# Nanobody substitutions against a mealybug odorant-binding protein

A methionine, set in a helix among leucines and glutamates, marked the site described here. The target was an odorant-binding protein from mealybugs (Pseudococcidae), and the binder was a nanobody (VHH) of 120 residues. All structures and binding outcomes below came from computation, and none was measured.

Target sequence: MFKLTSLILLFCVSTHVFADDIPEELKEMIKNLHNQCVGETGVSEAAIADANNGKFNGEESLKCYMKCLMASVGIIDDDGVFDGEAFVDLLPNSMKSHGEKLVKACKPEGSNACDVAYNLNLCNYNLDPSKYTLY

Starting nanobody: QVQLQESGGGLVQPGGSLRLSCAASGLNVKWWLLSWYRQAPGKERELVATTGSRFGSNQYADSVKGRFTISRDNAKNTVSLQMNSLKPEDTAVYYCNLFARDDDSLGFYWGQGTQVTVSS

Computed backbone of the complex, before any changes:
Amino acid sequence: MFKLTSLILLFCVSTHVFADDIPEELKEMIKNLHNQCVGETGVSEAAIADANNGKFNGEESLKCYMKCLMASVGIIDDDGVFDGEAFVDLLPNSMKSHGEKLVKACKPEGSNACDVAYNLNLCNYNLDPSKYTLY
Amino acid sequence: QVQLQESGGGLVQPGGSLRLSCAASGLNVKWWLLSWYRQAPGKERELVATTGSRFGSNQYADSVKGRFTISRDNAKNTVSLQMNSLKPEDTAVYYCNLFARDDDSLGFYWGQGTQVTVSS
Repeated sequence: MFKLTSLILLFCVSTHVFADDIPEELKEMIKNLHNQCVGETGVSEAAIADANNGKFNGEESLKCYMKCLMASVGIIDDDGVFDGEAFVDLLPNSMKSHGEKLVKACKPEGSNACDVAYNLNLCNYNLDPSKYTLY
Repeated sequence: QVQLQESGGGLVQPGGSLRLSCAASGLNVKWWLLSWYRQAPGKERELVATTGSRFGSNQYADSVKGRFTISRDNAKNTVSLQMNSLKPEDTAVYYCNLFARDDDSLGFYWGQGTQVTVSS
């Protein structure tokens, strides 16, 4: 029963926190972004769950789901320009050093914004799987 | 302290239009997202549209795509929601919500709401 330990943080950046550690306002925002981005991209819930277990399926719907989440909080634009400073600013204090490591190690590369988002998510997972969550 | 003020609600016939505005004061943060939410009686609050400080990319609920347009005026710290082709199902209290990073904490700020009623 490992899938409940890291469901909590917005976008591919997470800590080992339980659901009851998240402010209710943030839980509501996460739920709304999830529902909106699933509806926009058609990504399956199984693909999202698989990514949390390191199974990055490479499907366009998953890539664009990751882009939708990141764009919705203003850390990537439609051209795939990643704002690493904004990304780190979003993180709780306990995660800021992980965020800084990501910004240094992971290059925002891809042929479009969905590819950039996907490659950043994959790179983040590979940096530390225990700190990765896709909502 | 950040404060939000909605305006522009009212009564309109089906097919009509309204323009809501959300004026933010005290907005002195690195980045922000502003969203319009709505809540009809007996229903859960739902996200309608979102825009942010760093780019012009906008997000819309499927139920309003093509009918509603969110826009911003950074010089006036206002965000507007143009609502066209209104339907009775759009009847709700509309709230603006600001999500912003202020120093080392995340902040959610809510307006008081403005009533939109679509009825003949």

Each step applied one or more substitutions to the current lead, meaning the best design up to that point, and was judged against it. Substitutions always refer to the nanobody. The starting design could not be placed on the target with confidence.

## Step 1: L106M

L106M exchanged a CDR3 leucine, which had no assignable contacts, for the more flexible methionine. The predicted verdict was essentially unchanged binding. The variant's position on the target was also uncertain, so there were no contacts to interpret. The starting design remained the current lead.

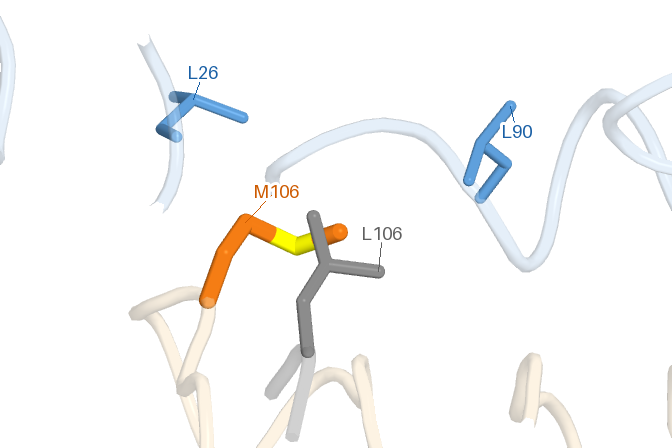
L106M is shown near target Leu26 and Leu90, with the old side chain in gray, the new one in orange and target residues in blue. These views use one predicted model apiece and draw its polar contacts as dashes; the text counts only contacts that most of the models share.

## Step 2: L33N+F55W+L106I

This step made Leu33 in CDR1 polar, enlarged Phe55 in CDR2 and turned Leu106 in CDR3 into its isomer. None of them had a known partner on the target. The computed effect on binding was negative. No reliable binding mode emerged, so the loss could not be traced to a contact or to any one substitution, and the set was dropped.

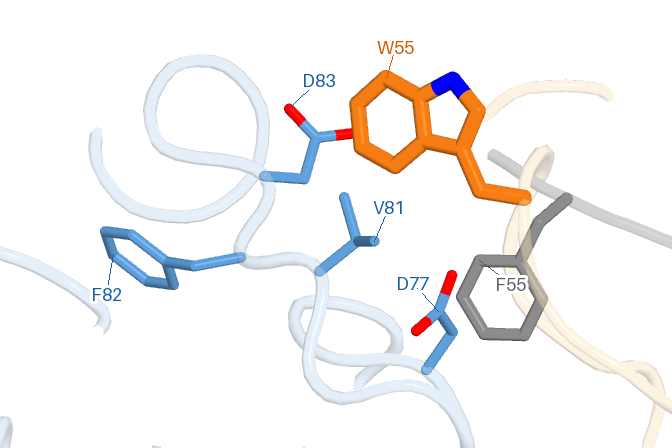
F55W is shown with target Asp77, Val81, Phe82 and Asp83, with the old binder laid onto the new pose.

## Step 3: R101L

R101L replaced a long, charged CDR3 side chain, still without defined contacts, with a shorter hydrophobic one. Predicted target engagement improved relative to the current lead. The nanobody now took up a well-defined position, with Leu101 resting against target Asp89.

An arginine might have seemed the natural partner for an aspartate, but the target continued with Leu90, Leu91 and Pro92, and this nonpolar stretch probably suited leucine better. R101L was carried forward.

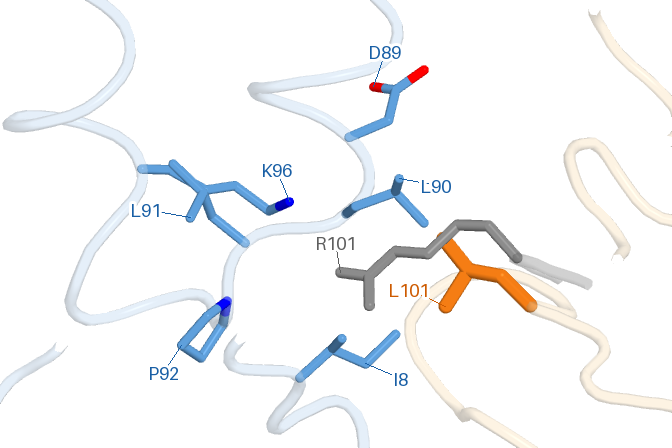
R101L is shown with target Asp89, Leu90, Leu91, Pro92 and Lys96.

## Step 4: L33V

L33V shortened the nanobody's Leu33, which lay against target Val73. Regarding the target, the variant was predicted to be a worse binder than the current lead. Its placement became uncertain again. In this background, the extra reach of leucine may have been needed to hold CDR1 against the target. The substitution was not kept.

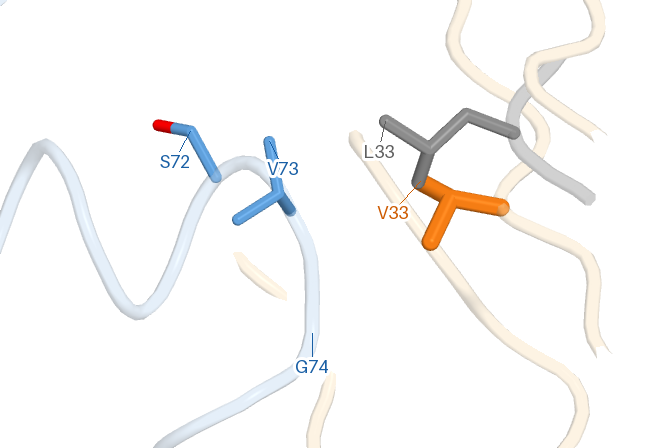
L33V is shown with target Ser72, Val73 and Gly74.

## Step 5: F55Y+G107I+F108R

This step added a hydroxyl to Phe55 in CDR2, gave Gly107 in CDR3 a branched side chain and put a charge in place of Phe108. Phe55 had contacted target Ile76, Asp77 and Asp83, Gly107 had grazed target Phe2, and Phe108 had leaned on target Glu25 and Leu26.

The modelled verdict was sharply reduced binding, and the complex no longer had a dependable arrangement. Isoleucine may have restricted the loop, or arginine may have fitted poorly beside target Leu26, but the substitutions were not separated. All were discarded.

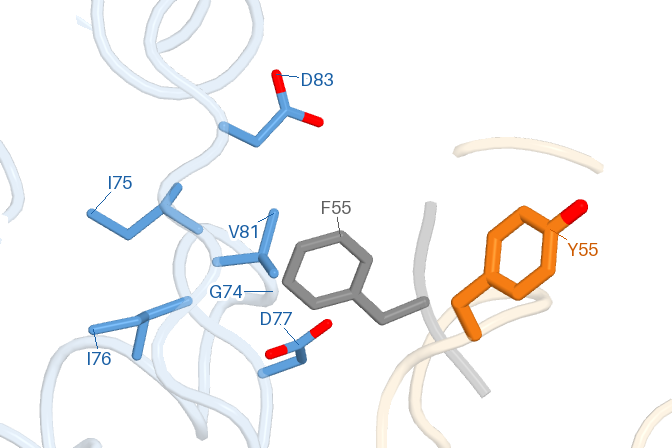
F55Y is shown with target Ile76, Asp77, Val81 and Asp83, with the variant laid onto the earlier design's pose.

## Step 6: F55M+D102V+F108A

Here the same two phenylalanines became methionine and alanine, and Asp102 in CDR3 became valine. Phe55 had lain against target Ile76, Asp77 and Asp83, and Phe108 against target Glu25 and Leu26, while Asp102 had no consistent partner. The predicted effect on binding was positive.

Met55 now met target Ser72, Ala108 stayed against target Glu25, and Val102 made no lasting contact. The nanobody's Phe99 also reached target Glu25. Removing the ring at position 108 may have let CDR3 settle closer to that helix, although no substitution could be credited alone. All three entered the current lead.

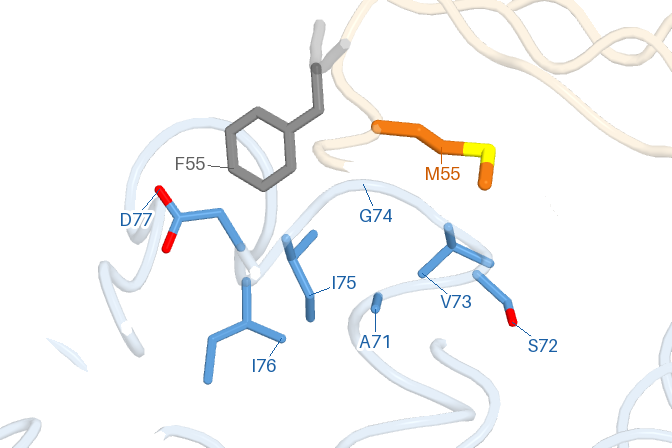
F55M is shown with the target stretch from Ala71 to Asp77.

## Step 7: L101H

L101H put a polar ring in place of the CDR3 leucine that rested on target Asp89. Computed target engagement was reduced relative to the current lead.

His101 formed a hydrogen bond to the backbone of target Leu91, and the nanobody shifted. Its Met55 picked up target Asp77, Val81 and Asp83, while framework Tyr37 lost a hydrogen bond to target Asn32. Leucine had now outperformed both arginine and histidine, which suggested that nonpolar fit mattered more here than polar bonding. Leu101 stayed.

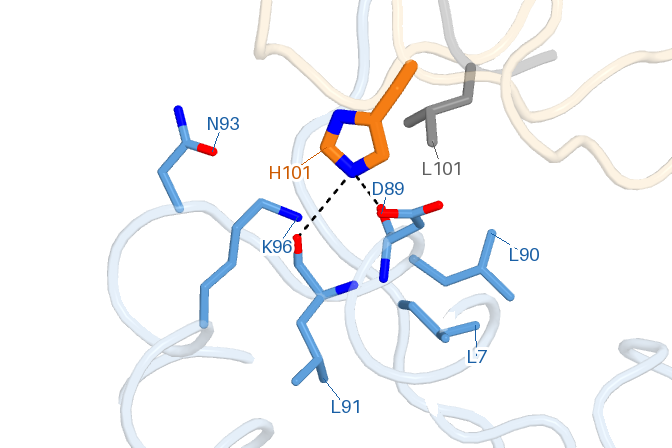
L101H is shown with target Asp89, Leu90, Leu91 and Asn93.

## Step 8: V29A+F99L

This pair trimmed Val29 in CDR1, which had no regular contact with the target, and Phe99 in CDR3, which touched target Glu25, Leu26 and Met29. Against this target, the variant was modelled as a better binder than the current lead.

Leu99 kept target Glu25 and Met29. In the framework, Leu47 gained contact with target Met29 and a hydrogen bond from its backbone to target Asn32, while Tyr37 traded its bond to Asn32 for contact with target Glu28. The smaller residue at position 99 plausibly let the framework approach the helix, though V29A may also have contributed. Both were carried forward.

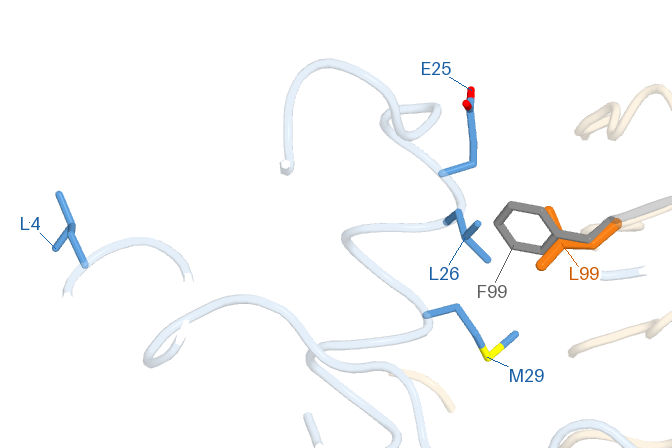
F99L is shown with target Leu4, Glu25, Leu26 and Met29.

## Step 9: K30S+W32Y

K30S and W32Y both fell in CDR1. Lys30 had lain against target Asp89 and formed a salt bridge with it, whereas Trp32 had no persistent contact. The verdict was a predicted reduction in binding.

Neither Ser30 nor Tyr32 held on to the target. The nanobody's Tyr37 also left target Glu28, and its Gln59 lost a hydrogen bond to target Ser72. Removal of the salt bridge was the likeliest cause, although it was not tested alone. The pair was rejected.

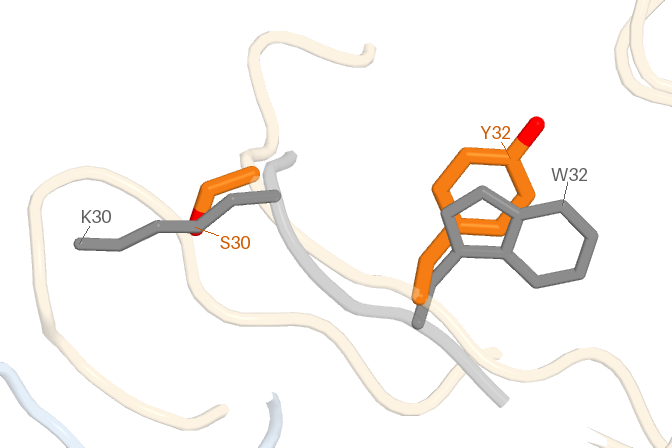
K30S+W32Y is shown with the old binder laid onto the new pose and no target residue near enough to be drawn.

## Step 10: W31T+L33V

W31T and L33V shrank two CDR1 side chains. Trp31 had hydrogen-bonded to the backbone of target Val73 and touched target Leu90, and the nanobody's Leu33 had sat against Val73. The modelled effect on binding was positive.

Thr31 nestled against target Ala86, Asp89 and Leu90 and hydrogen-bonded to Asp89, while Val33 retained target Val73. The nanobody shifted, and its Thr50 gained a hydrogen bond to the backbone of target Ser72. Framework Tyr37 moved from target Glu28 to target Leu33, and Leu47 gave up target Met29 and Asn32 for Ser72.

L33V alone had been unfavorable in step 4, so its effect may have depended on context. With the bulky tryptophan gone, a shorter side chain was perhaps enough to reach Val73. Both substitutions were kept.

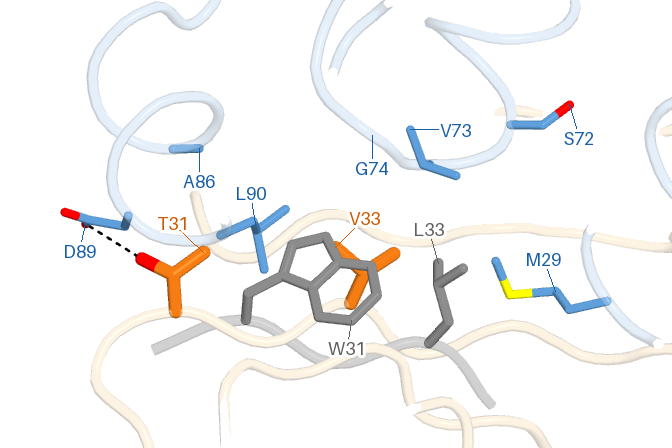
W31T+L33V is shown with target Val73, Ala86, Asp89 and Leu90.

## Step 11: T50A+L106F

T50A removed the hydroxyl of a CDR2 residue that hydrogen-bonded to the backbone of target Ser72 and touched Ser72 and Val73. L106F enlarged a CDR3 residue lying among target Leu7, Leu26 and Leu90. Predicted target engagement fell far below that of the current lead.

Ala50 only brushed target Ala71 and Ser72, and Phe106 kept target Leu7 and Leu26 but lost Leu90. The nanobody's Asp104 and Ala108 came away from target Asn93 and Met29, respectively, and Trp110 lost its hydrogen bond to the backbone of target Glu25. A missing polar anchor and a ring that displaced CDR3 could each have contributed. Neither substitution was retained.

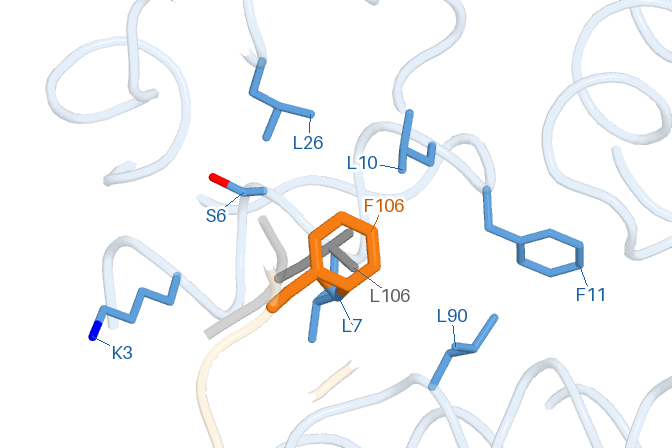
L106F is shown with target Leu7, Leu10, Leu26 and Leu90.

## Step 12: T31R+G52S

T31R placed a long, charged side chain where Thr31 had fitted against target Ala86, Asp89 and Leu90 and hydrogen-bonded to Asp89. G52S altered a CDR2 glycine that skimmed target Gly74. Regarding the target, this variant was computed to be a worse binder than the current lead.

Arg31 formed a salt bridge with target Asp89 but gave up Ala86 and Leu90, and Ser52 still only skimmed Gly74. The nanobody's Lys30 lost its own salt bridge to Asp89, and Leu101 lost target Pro92. Arginine seemed to have taken over its neighbor's partner at the cost of nonpolar contact. The current lead stood.

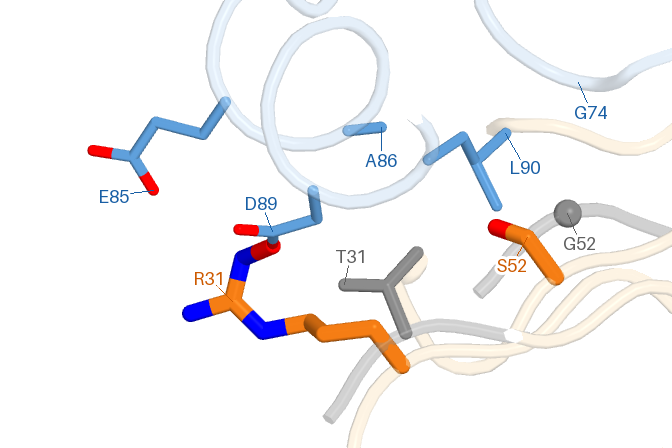
T31R+G52S is shown with target Gly74, Ala86, Asp89 and Leu90.

## Step 13: S105V

S105V made a CDR3 serine, which had no stable contact with the target, hydrophobic. The computed verdict was improved binding. Val105 made only glancing contact with target Pro23, which hardly explained the gain, though its branched side chain may also have steadied the loop. S105V was carried forward.

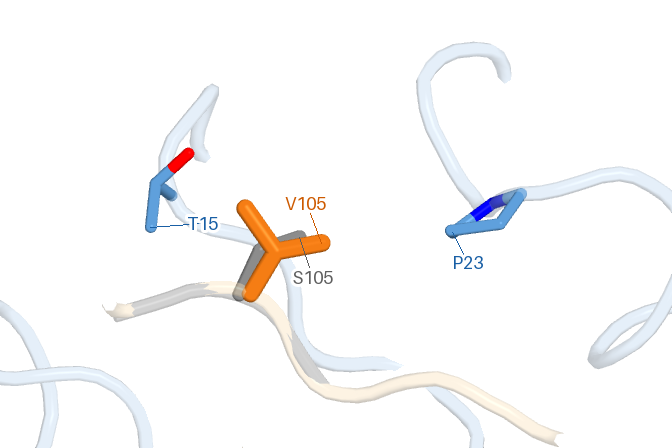
S105V is shown with target Thr15 and Pro23.

## Step 14: W32Y+R54S+G107R

W32Y, R54S and G107R changed one residue in each CDR. Arg54 had lain against target Asp83 in a salt bridge, while Trp32 and Gly107 had no consistent contacts. The predicted effect on binding was positive.

Ser54 hydrogen-bonded to target Asp83, Arg107 lay against target Pro23, and Tyr32 still lacked a partner. Framework Arg45 gained a hydrogen bond to target Asn32. The added contact at Pro23 was a plausible source of the gain, but this step did not isolate it. All three joined the current lead.

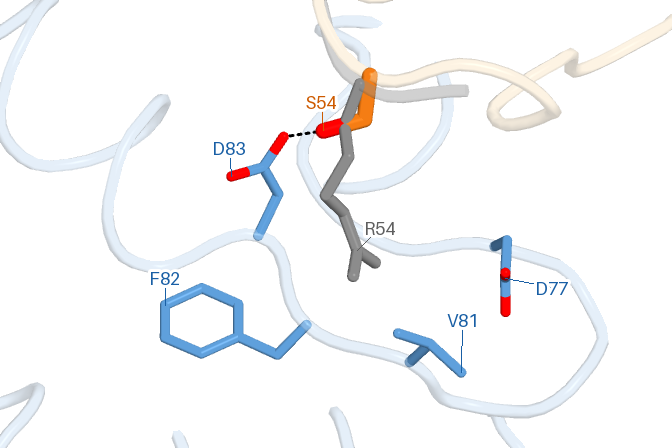
R54S is shown with target Asp77, Val81, Phe82 and Asp83.

## Step 15: S54R

S54R restored arginine in place of the CDR2 serine that hydrogen-bonded to target Asp83. Modelled target engagement was comparable to that of the current lead.

Arg54 touched Asp83 without re-forming the salt bridge, and framework Arg45 no longer pressed against target Asn32. Position 54 apparently accepted either residue, suggesting that the previous gain owed more to G107R, W32Y or both. Ser54 was retained.

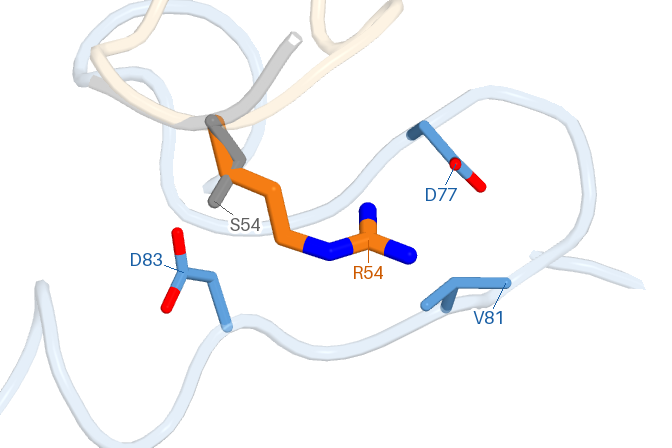
S54R is shown with target Asp77, Val81 and Asp83.

## The resulting design

The best design came from step 14 and was predicted to bind far better than the start, with a confidently modelled interface. It carried V29A+W31T+W32Y+L33V+R54S+F55M+F99L+R101L+D102V+S105V+G107R+F108A.

Final nanobody: QVQLQESGGGLVQPGGSLRLSCAASGLNAKTYVLSWYRQAPGKERELVATTGSSMGSNQYADSVKGRFTISRDNAKNTVSLQMNSLKPEDTAVYYCNLLALVDDVLRAYWGQGTQVTVSS

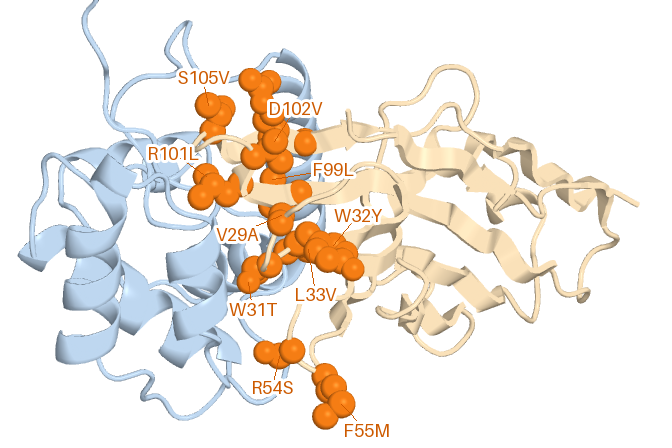
The whole final complex is shown with the target in pale blue, the nanobody in pale orange and the side chains that differ from the start as orange spheres.

## What the predictions favored for this target

The predictions favored modestly sized aliphatic side chains across much of CDR3. Leu99 and Ala108 covered target Met29, the methionine that marked the site. Leu106 spanned target Leu26 and Leu90, Leu101 lay along target Leu90 to Pro92, and Val105 joined Arg107 against target Pro23. In CDR1, small branched residues were favored together, with Thr31 fitting target Ala86, Asp89 and Leu90 and Val33 meeting target Val73.

Hydrogen bonds complemented this packing. Thr31 bonded to target Asp89, Thr50 to the backbone of target Ser72, Asp104 to target Asn93, and Ser54 to target Asp83, although arginine served about as well at that position. Framework Glu44, Arg45, Leu47 and Trp110 bonded along the target helix from Glu25 to Gln36, but they were never varied.

The predictions argued against arginine or histidine at nanobody position 101, and against shortening position 33 alone while Trp31 was present. Less directly, because the evidence came from combined substitutions, they disfavored phenylalanine at 99, 106 and 108, bulky residues at 31, and removal of Lys30 or the Thr50 hydroxyl. Although the site was rich in acidic residues, a new salt bridge or hydrogen bond did not improve predicted binding at positions 31 and 101 when it displaced close nonpolar contact.